Side-chain changes in a nanobody modelled against a TolC family protein

The target, a bacterial TolC family protein or possibly one domain of it: MSDVVEVQDTNVSNGDYPTGAFAQSLYRNNRKIRQDRADQIIESAQIHYKRECEDIALNIKQLQREQDNMLDLSPTDARSLVLASDFNAKEYTEKDIAIGVKIRNLQIKLDIAQKRYESLFGETLNL

The starting nanobody (VHH): QVQLVESGGGVVQPGRSLRLSCAASGSTSNFLQMGWYRQAPGKQRELVASIGSRSGGTNYADSVKGRFTISRDNSKNTMYLQMNSLKPEDTAVYYCYADSIKLRRGLYFSSSDYWGQGTQVTVSS

Backbone model:
Amino acid sequence: MSDVVEVQDTNVSNGDYPTGAFAQSLYRNNRKIRQDRADQIIESAQIHYKRECEDIALNIKQLQREQDNMLDLSPTDARSLVLASDFNAKEYTEKDIAIGVKIRNLQIKLDIAQKRYESLFGETLNL
Amino acid sequence: QVQLVESGGGVVQPGRSLRLSCAASGSTSNFLQMGWYRQAPGKQRELVASIGSRSGGTNYADSVKGRFTISRDNSKNTMYLQMNSLKPEDTAVYYCYADSIKLRRGLYFSSSDYWGQGTQVTVSS
């Protein structure tokens, strides 16, 4: 945001405007403080929503690591594990699908969060 | 093509400070976060601190809160870990890491993990 608009104009349209030079100085300073606080609130909100989107993306990445690590083996070792007599294909498949559903739900949540950021701040948040 | 290079490790006395640096090269625009892990002998690698690439938001392990500070200099593509009030339990190999995710139209496309080779920090009396 650019610097505070100077108010040196004697064309004041209402009684909200101070009339003396000293009073006008206090008015400008008080207005600048209010604008600076509003800017800080807006900036803090932007950081909050950026962090929300980053956290969702990190959660997606963590779940993908978990899914990739379910077999965490070379192709040869993974084949041997699947063929082992105690391998439970149903349990493995159910866990894999459950992680995939969680990932998909987070992808939808991320899309919503990014669109909300765009709506609130008028700019695209690229991840 | 992405490379992370740590520096600043060494041997120091308890109560002293060190600053670790991680210089990133290659395509860094897709980084989601950067951070530091450490691994002491016989222990699992643990997160020490991280910083979000977009938000600048930081996270710290409880064991280092108030003592360590992570920061990033985007102009140099370098991340720092300021380690104050070092304790013998901080002795470990410290690894720089970075996460990336590539999205297309809001949908997942790919992701990558990048690790440095590590730098030794030893805190001994």
């Amino acid at each position: 945001m650019s610097d505070v608009v100077e108010v040196q104009d004697t064309n004041v349209s209402n009684g909200d405007y101070p009339t003396g030079a000293f009073a006008q100085s206090l008015y400008r300073n008080n207005r600048k403080i209010r604008q600076d606080r509003a800017d800080q609130i807006i900036e803090s909100a932007q950081i909050h929503y950026k962090r929300e989107c980053e956290d969702i993306a990190l959660n997606i990445k963590q779940l993908q690591r978990e899914q990739d690590n379910m077999l965490d083996l070379s192709p040869t070792d993974a084949r041997s594990l699947v063929l082992a007599s105690d391998f439970n294909a149903k349990e493995y498949t159910e866990k894999d699908i459950a992680i995939g559903v969680k990932i998909r739900n987070l992808q939808i949540k991320l899309d919503i969060a990014q669109k909300r950021y765009e709506s609130l701040f008028g700019e695209t948040l690229n991840l | 093509q992405v490379q992370l290079v740590e520096s600043g490790g060494g041997v120091v006395q308890p109560g002293r400070s060190l600053r670790l640096s991680c210089a990133a090269s290659g395509s860094t625009s897709n980084f989601l976060q950067m951070g530091w892990y450490r691994q002491a002998p016989g222990k699992q690698r643990e997160l020490v601190a991280s910083i979000g690439s977009r938000s600048g938001g930081t996270n710290y392990a409880d064991s280092v809160k108030g003592r360590f500070t992570i920061s990033r200099d985007n102009s140099k593509n370098t991340m720092y870990l300021q380690m104050n009030s070092l304790k013998p339990e901080d002795t470990a190999v410290y690894y720089c890491y970075a996460d990336s995710i590539k999205l297309r139209r809001g949908l997942y496309f790919s992701s990558s993990d990048y690790w440095g080779q590590g730098t030794q920090v030893t805190v001994s009396s």

The site considered here was mostly helical, formed by target residues between I47 and R65 and between R104 and Q114, with the terminal loop L125 to L127 alongside. Both chains are numbered sequentially, so nanobody positions do not follow an antibody numbering scheme. All structures and effects were computed, not measured, and each effect reflects how a predicted interface scored.

Every variant was made from the best design up to that point, called the parent, and compared with it. The first parent was the starting nanobody, which could not be placed reliably on the target.

1. L32H+G57Y replaced an aliphatic side chain in CDR1 with an imidazole and put a phenol ring on a CDR2 glycine. With the parent's position uncertain, neither old residue had assignable contacts. The variant scored below the parent and was dropped. Its placement was just as uncertain, and the loss could not be traced to either change alone.

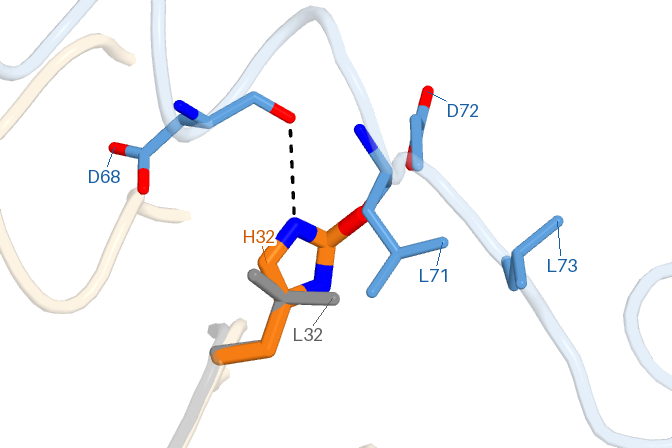
L32H near target D68, L71, D72 and L73, with the parent overlaid on the variant's pose; in the close-ups the old side chain is gray, the new one orange and target residues blue. Only one of the repeated predictions is pictured each time, with dashes for its possible hydrogen bonds; the text follows the consensus of the predictions, so the two can differ.

2. T58P put proline in place of a CDR2 threonine that had no established partner. The change was predicted to diminish binding and was not kept. No dependable pose emerged to explain this, although proline removes a backbone NH and restricts the chain, which may not have suited this stretch.

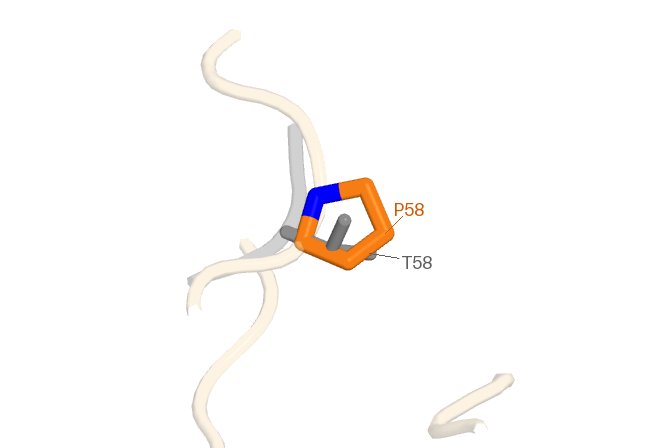
T58P, with the parent overlaid on the variant's pose and no target residue near enough to draw.

3. D113E lengthened an acidic CDR3 side chain by one methylene. The aspartate's contacts were unknown at this stage. The glutamate variant scored below the parent, so aspartate stayed. The complex remained ill-defined, but since the charge was unchanged, reach or local conformation may have mattered.

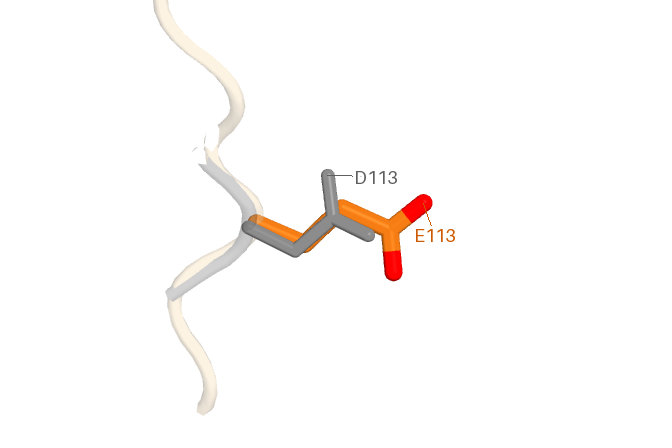
D113E, with the parent superposed on the variant's pose and no target residue within drawing range.

4. L32W returned to the CDR1 leucine, still without known contacts, and gave it a large indole. This was predicted to diminish binding, and the leucine was retained. The variant had no trustworthy placement either. Both rings tried here had accompanied a loss, suggesting a preference for an aliphatic side chain, though only tryptophan was tested alone.

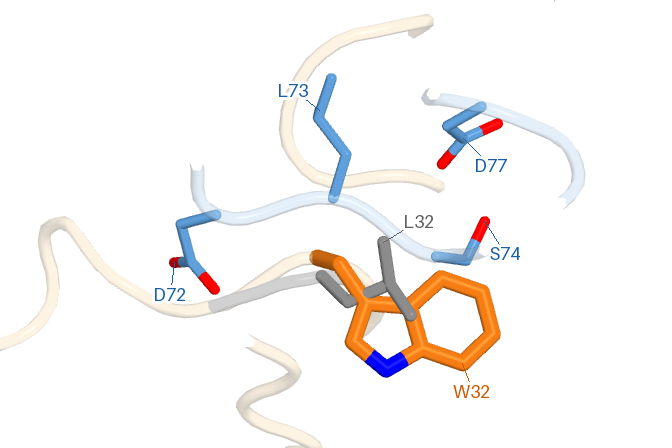
L32W near target D72, L73, S74 and D77, with the parent overlaid on the variant's pose.

5. I101R exchanged a branched CDR3 hydrophobe, whose partners could not be identified, for a long cationic side chain. The variant scored below the parent and was set aside. It offered no reliable contacts to interpret, but a charge would be costly if this position tended to lie against nonpolar surface.

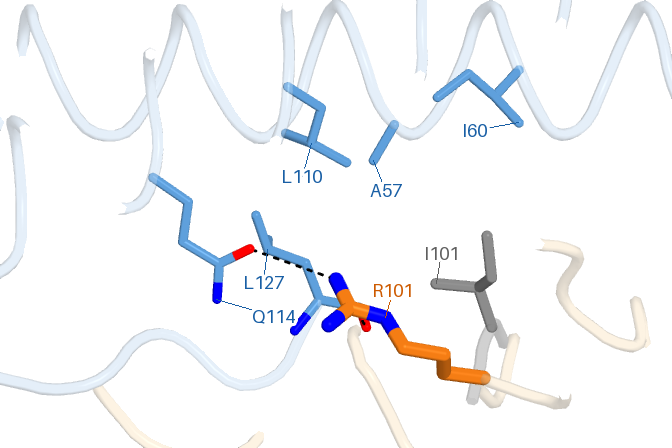
I101R with target A57, I60, L110, Q114 and L127.

6. I101L changed the same unplaced isoleucine to its isomer, moving the branch one carbon outward. Predicted binding was essentially unchanged, and the parent stood. The pose was still unresolved. Taken with the arginine result, this suggested that nonpolar character mattered more here than exact shape.

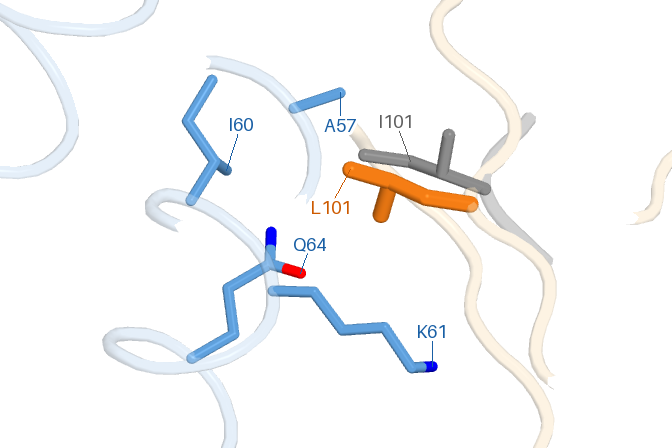
I101L with target A57, I60, K61 and Q64.

7. S111F replaced a small polar CDR3 residue, again with no assignable contacts, by an aromatic one. The change was predicted to boost binding greatly, and the variant became the parent. The nanobody now took up a well-defined position, with F111 resting against target I60 and K61. The ring probably covered the isoleucine and the aliphatic stem of the lysine, supplying a hydrophobic anchor that serine could not.

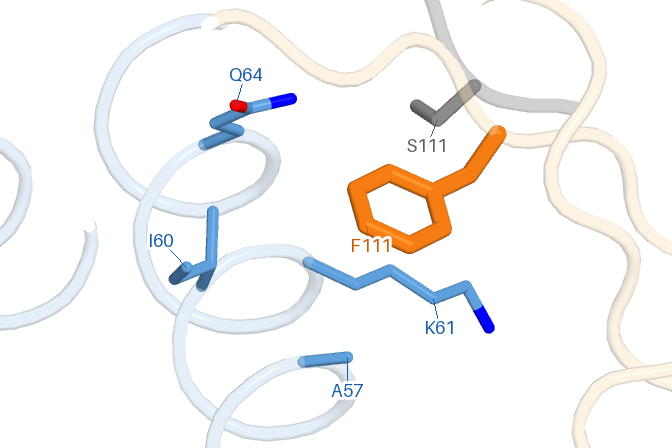
S111F with target A57, I60, K61 and Q64.

8. F109L trimmed a nearby CDR3 aromatic to an aliphatic side chain. F109 had leaned on target L110 and made a backbone hydrogen bond to target Q64. The variant scored above the parent and replaced it. L109 kept the hydrogen bond and gave up the L110 contact, while the nanobody's F111 gained contact with target Q64. The smaller residue may have let the loop settle so that F111 sat better, a gain that would have outweighed the lost packing.

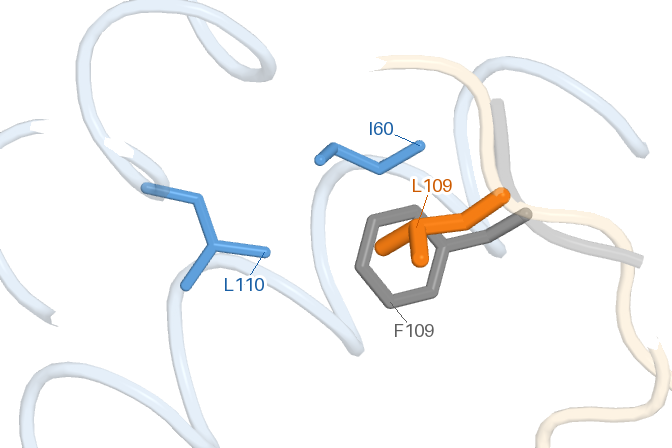
F109L with target I60 and L110.

9. Q33E+T58A introduced a negative charge in CDR1 and shortened a CDR2 side chain. Q33 had lain against target L58, and the backbone of T58 had hydrogen-bonded to target R51. Together the changes were predicted to diminish binding sharply, and both were discarded. The defined pose was gone. A carboxylate beside a leucine could have been expensive to desolvate, or threonine could have been holding its backbone in a useful shape; the pair did not distinguish these possibilities.

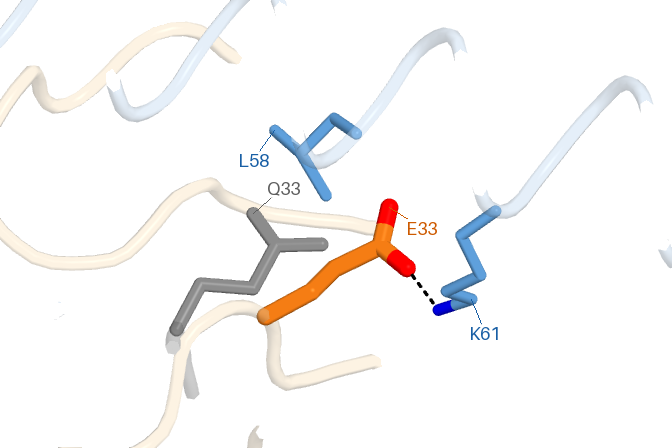
Q33E with target L58 and K61.

10. S55F+Y108N added an aromatic ring in CDR2 and removed one from CDR3. S55 had fitted against target K50 and R51 and hydrogen-bonded to target E54 through both backbone and side chain, whereas Y108 only grazed target Q64 and Q107. The variant scored below the parent and was not carried forward. F55 reached target I47 and made a backbone hydrogen bond to R51, and N108 bonded to target Q107. Nanobody S53 and Y97 also gained hydrogen bonds, to target E54 and R65 respectively. However, the serine's bonds to E54 were gone, and nanobody R54 lost its hold on target E54, L125 and N126. The new contacts apparently did not repay this rearrangement of CDR2, though neither change was tested separately.

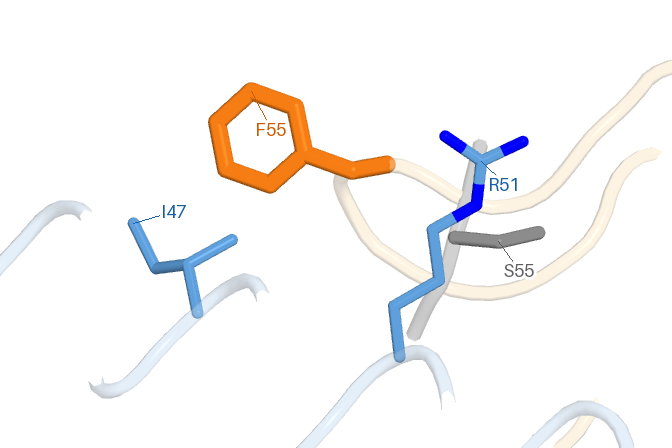
S55F, one of the two changes, near target I47 and R51, with the parent overlaid on the variant's pose.

11. N59E turned a neutral amide at the end of CDR2 into a longer, acidic side chain. The asparagine had hydrogen-bonded to target R51. The variant scored far below the parent, which was kept. Although glutamate might seem a natural partner for arginine, the nanobody could no longer be placed with confidence. The extra length may have spoiled the geometry, or the charge may have been unwelcome near target E54 and D55.

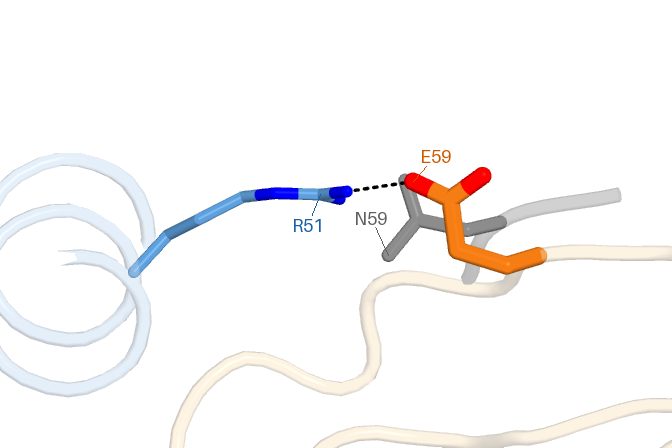
N59E with target R51.

12. R104W swapped a flexible, charged CDR3 residue for a rigid aromatic. The nanobody's R104 had lain against the target's terminal L127 and hydrogen-bonded to its backbone. A large drop in binding was predicted, and the change was rejected. With no dependable pose left, the cause was uncertain. The indole may have been hard to accommodate beside the chain end, quite apart from the loss of the arginine's contacts.

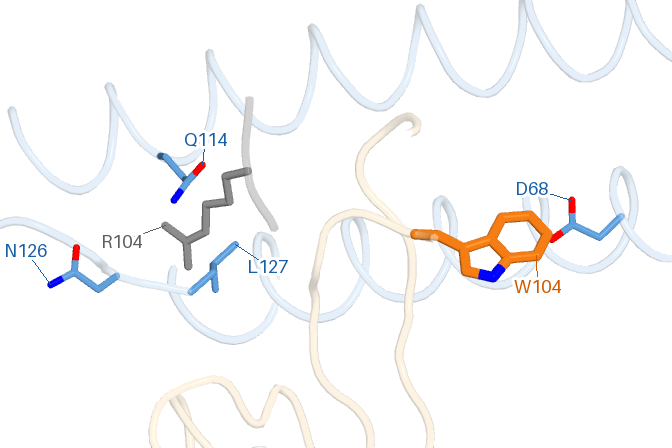
R104W with target D68, Q114, N126 and L127, the variant overlaid on the parent's pose.

13. L107G removed a CDR3 side chain that had nestled against target I108 and D111. This variant scored far below the parent and was dropped. It too lacked a settled position on the target. Glycine both removes packing surface and frees the backbone, so a loosened CDR3 was a plausible cause, and the result did not show that leucine itself was required.

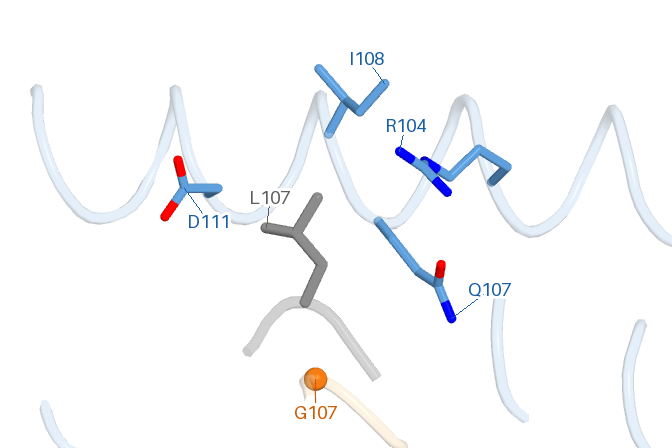
L107G with target R104, Q107, I108 and D111, the variant overlaid on the parent's pose.

14. G52Y+R54K added a large side chain in CDR2 and exchanged one basic residue for another two positions along. G52 had made only glancing contact with target E54. R54 had lain against target K50, L125 and L127, with hydrogen bonds from its backbone to target E54 and to the backbone of target N126. The pair was predicted to boost binding substantially and became the new parent. Y52 spread across target R51, E54, D55 and L58 and hydrogen-bonded to D55. K54 preserved both hydrogen bonds and the leucine contacts, trading K50 for packing against E54. Tyrosine suits such a mixed surface, since its ring can cover side-chain carbons while its hydroxyl meets a carboxylate. That was a likely source of the gain, but the lysine's share was not isolated.

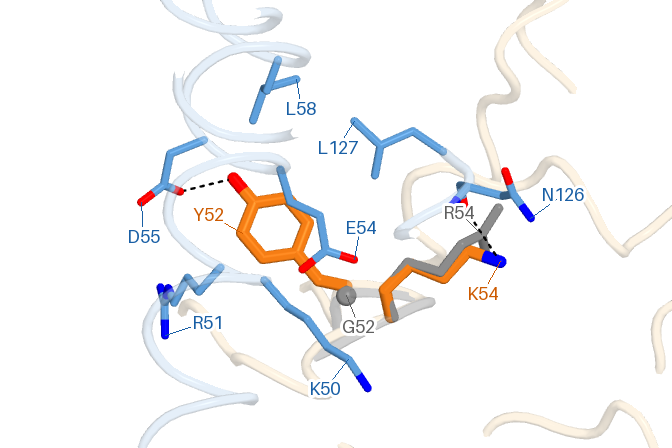
G52Y+R54K with target K50, R51, E54, D55, L58, N126 and L127.

15. R104S+L107S put small polar residues at two CDR3 positions. In this parent, nanobody R104 only brushed target Q114 and L127, while L107 sat against target Q107, I108 and D111. The variant scored about level with the parent, which was retained. S104 had no persistent contact, S107 just skimmed target Q107, and nanobody K54 picked up target K50. Neither original side chain therefore seemed essential here. Serine may have avoided the bulk of tryptophan and the flexibility of glycine, or the remodelled CDR2 may have made these contacts dispensable.

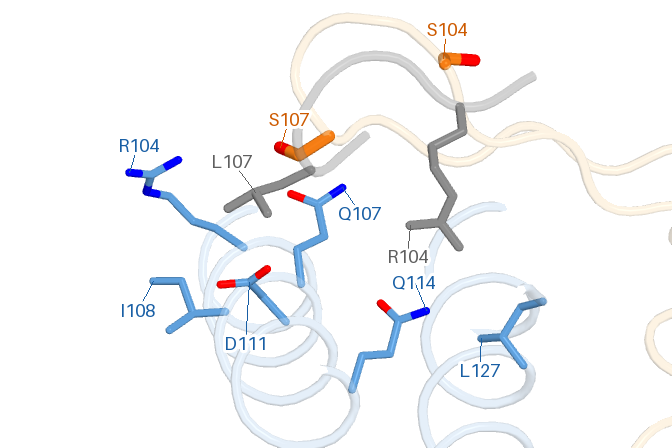
R104S+L107S with target R104, Q107, I108, D111, Q114 and L127.

The best design overall was variant 14, carrying G52Y+R54K+F109L+S111F. It scored far above the starting nanobody and had a confidently predicted interface.

Its sequence: QVQLVESGGGVVQPGRSLRLSCAASGSTSNFLQMGWYRQAPGKQRELVASIYSKSGGTNYADSVKGRFTISRDNSKNTMYLQMNSLKPEDTAVYYCYADSIKLRRGLYLSFSDYWGQGTQVTVSS

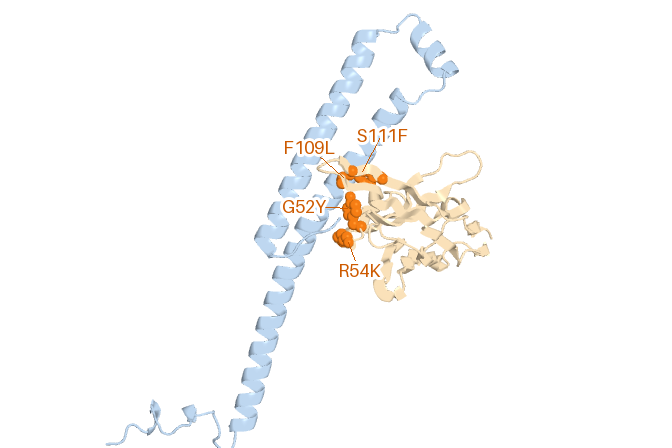
The final complex, with the target in pale blue, the nanobody in pale orange and side chains that differ from the start as orange spheres.

For this target, the predictions favored two aromatic anchors on the helix running from I47 to R65. Nanobody F111 covered target A57, I60, K61 and Q64 and was the one large gain traced to a single change. Y52, introduced together with K54, covered the R51 to L58 stretch and bonded to target D55. Between the anchors, aliphatic L32 met target E54, A57 and L58. Leucine was preferred to phenylalanine at nanobody position 109, and a medium hydrophobe at 101, where isoleucine met target L127.

The modelled polar contacts called for closely fitted side chains. The backbone of nanobody residues 53 to 55 and the S55 hydroxyl engaged target E54, while the long, basic K54 reached the terminal loop. The T58 backbone and neutral N59 held target R51. On the basic part of the helix, nanobody Y97 and D99 engaged target K61, and D113 formed salt bridges with K61 and R65.

The predictions argued against tryptophan at nanobody positions 32 and 104, proline at 58, glutamate at 59 or 113, arginine at 101 and glycine at 107, although the results at 32, 58, 101 and 113 came before any pose was established. L32H+G57Y, Q33E+T58A and S55F+Y108N were disfavored as pairs. Positions 104 and 107 tolerated serine together in the final background, so the contacts most worth preserving appeared to be those of the two aromatics and the hydrogen bonds around target R51 and E54.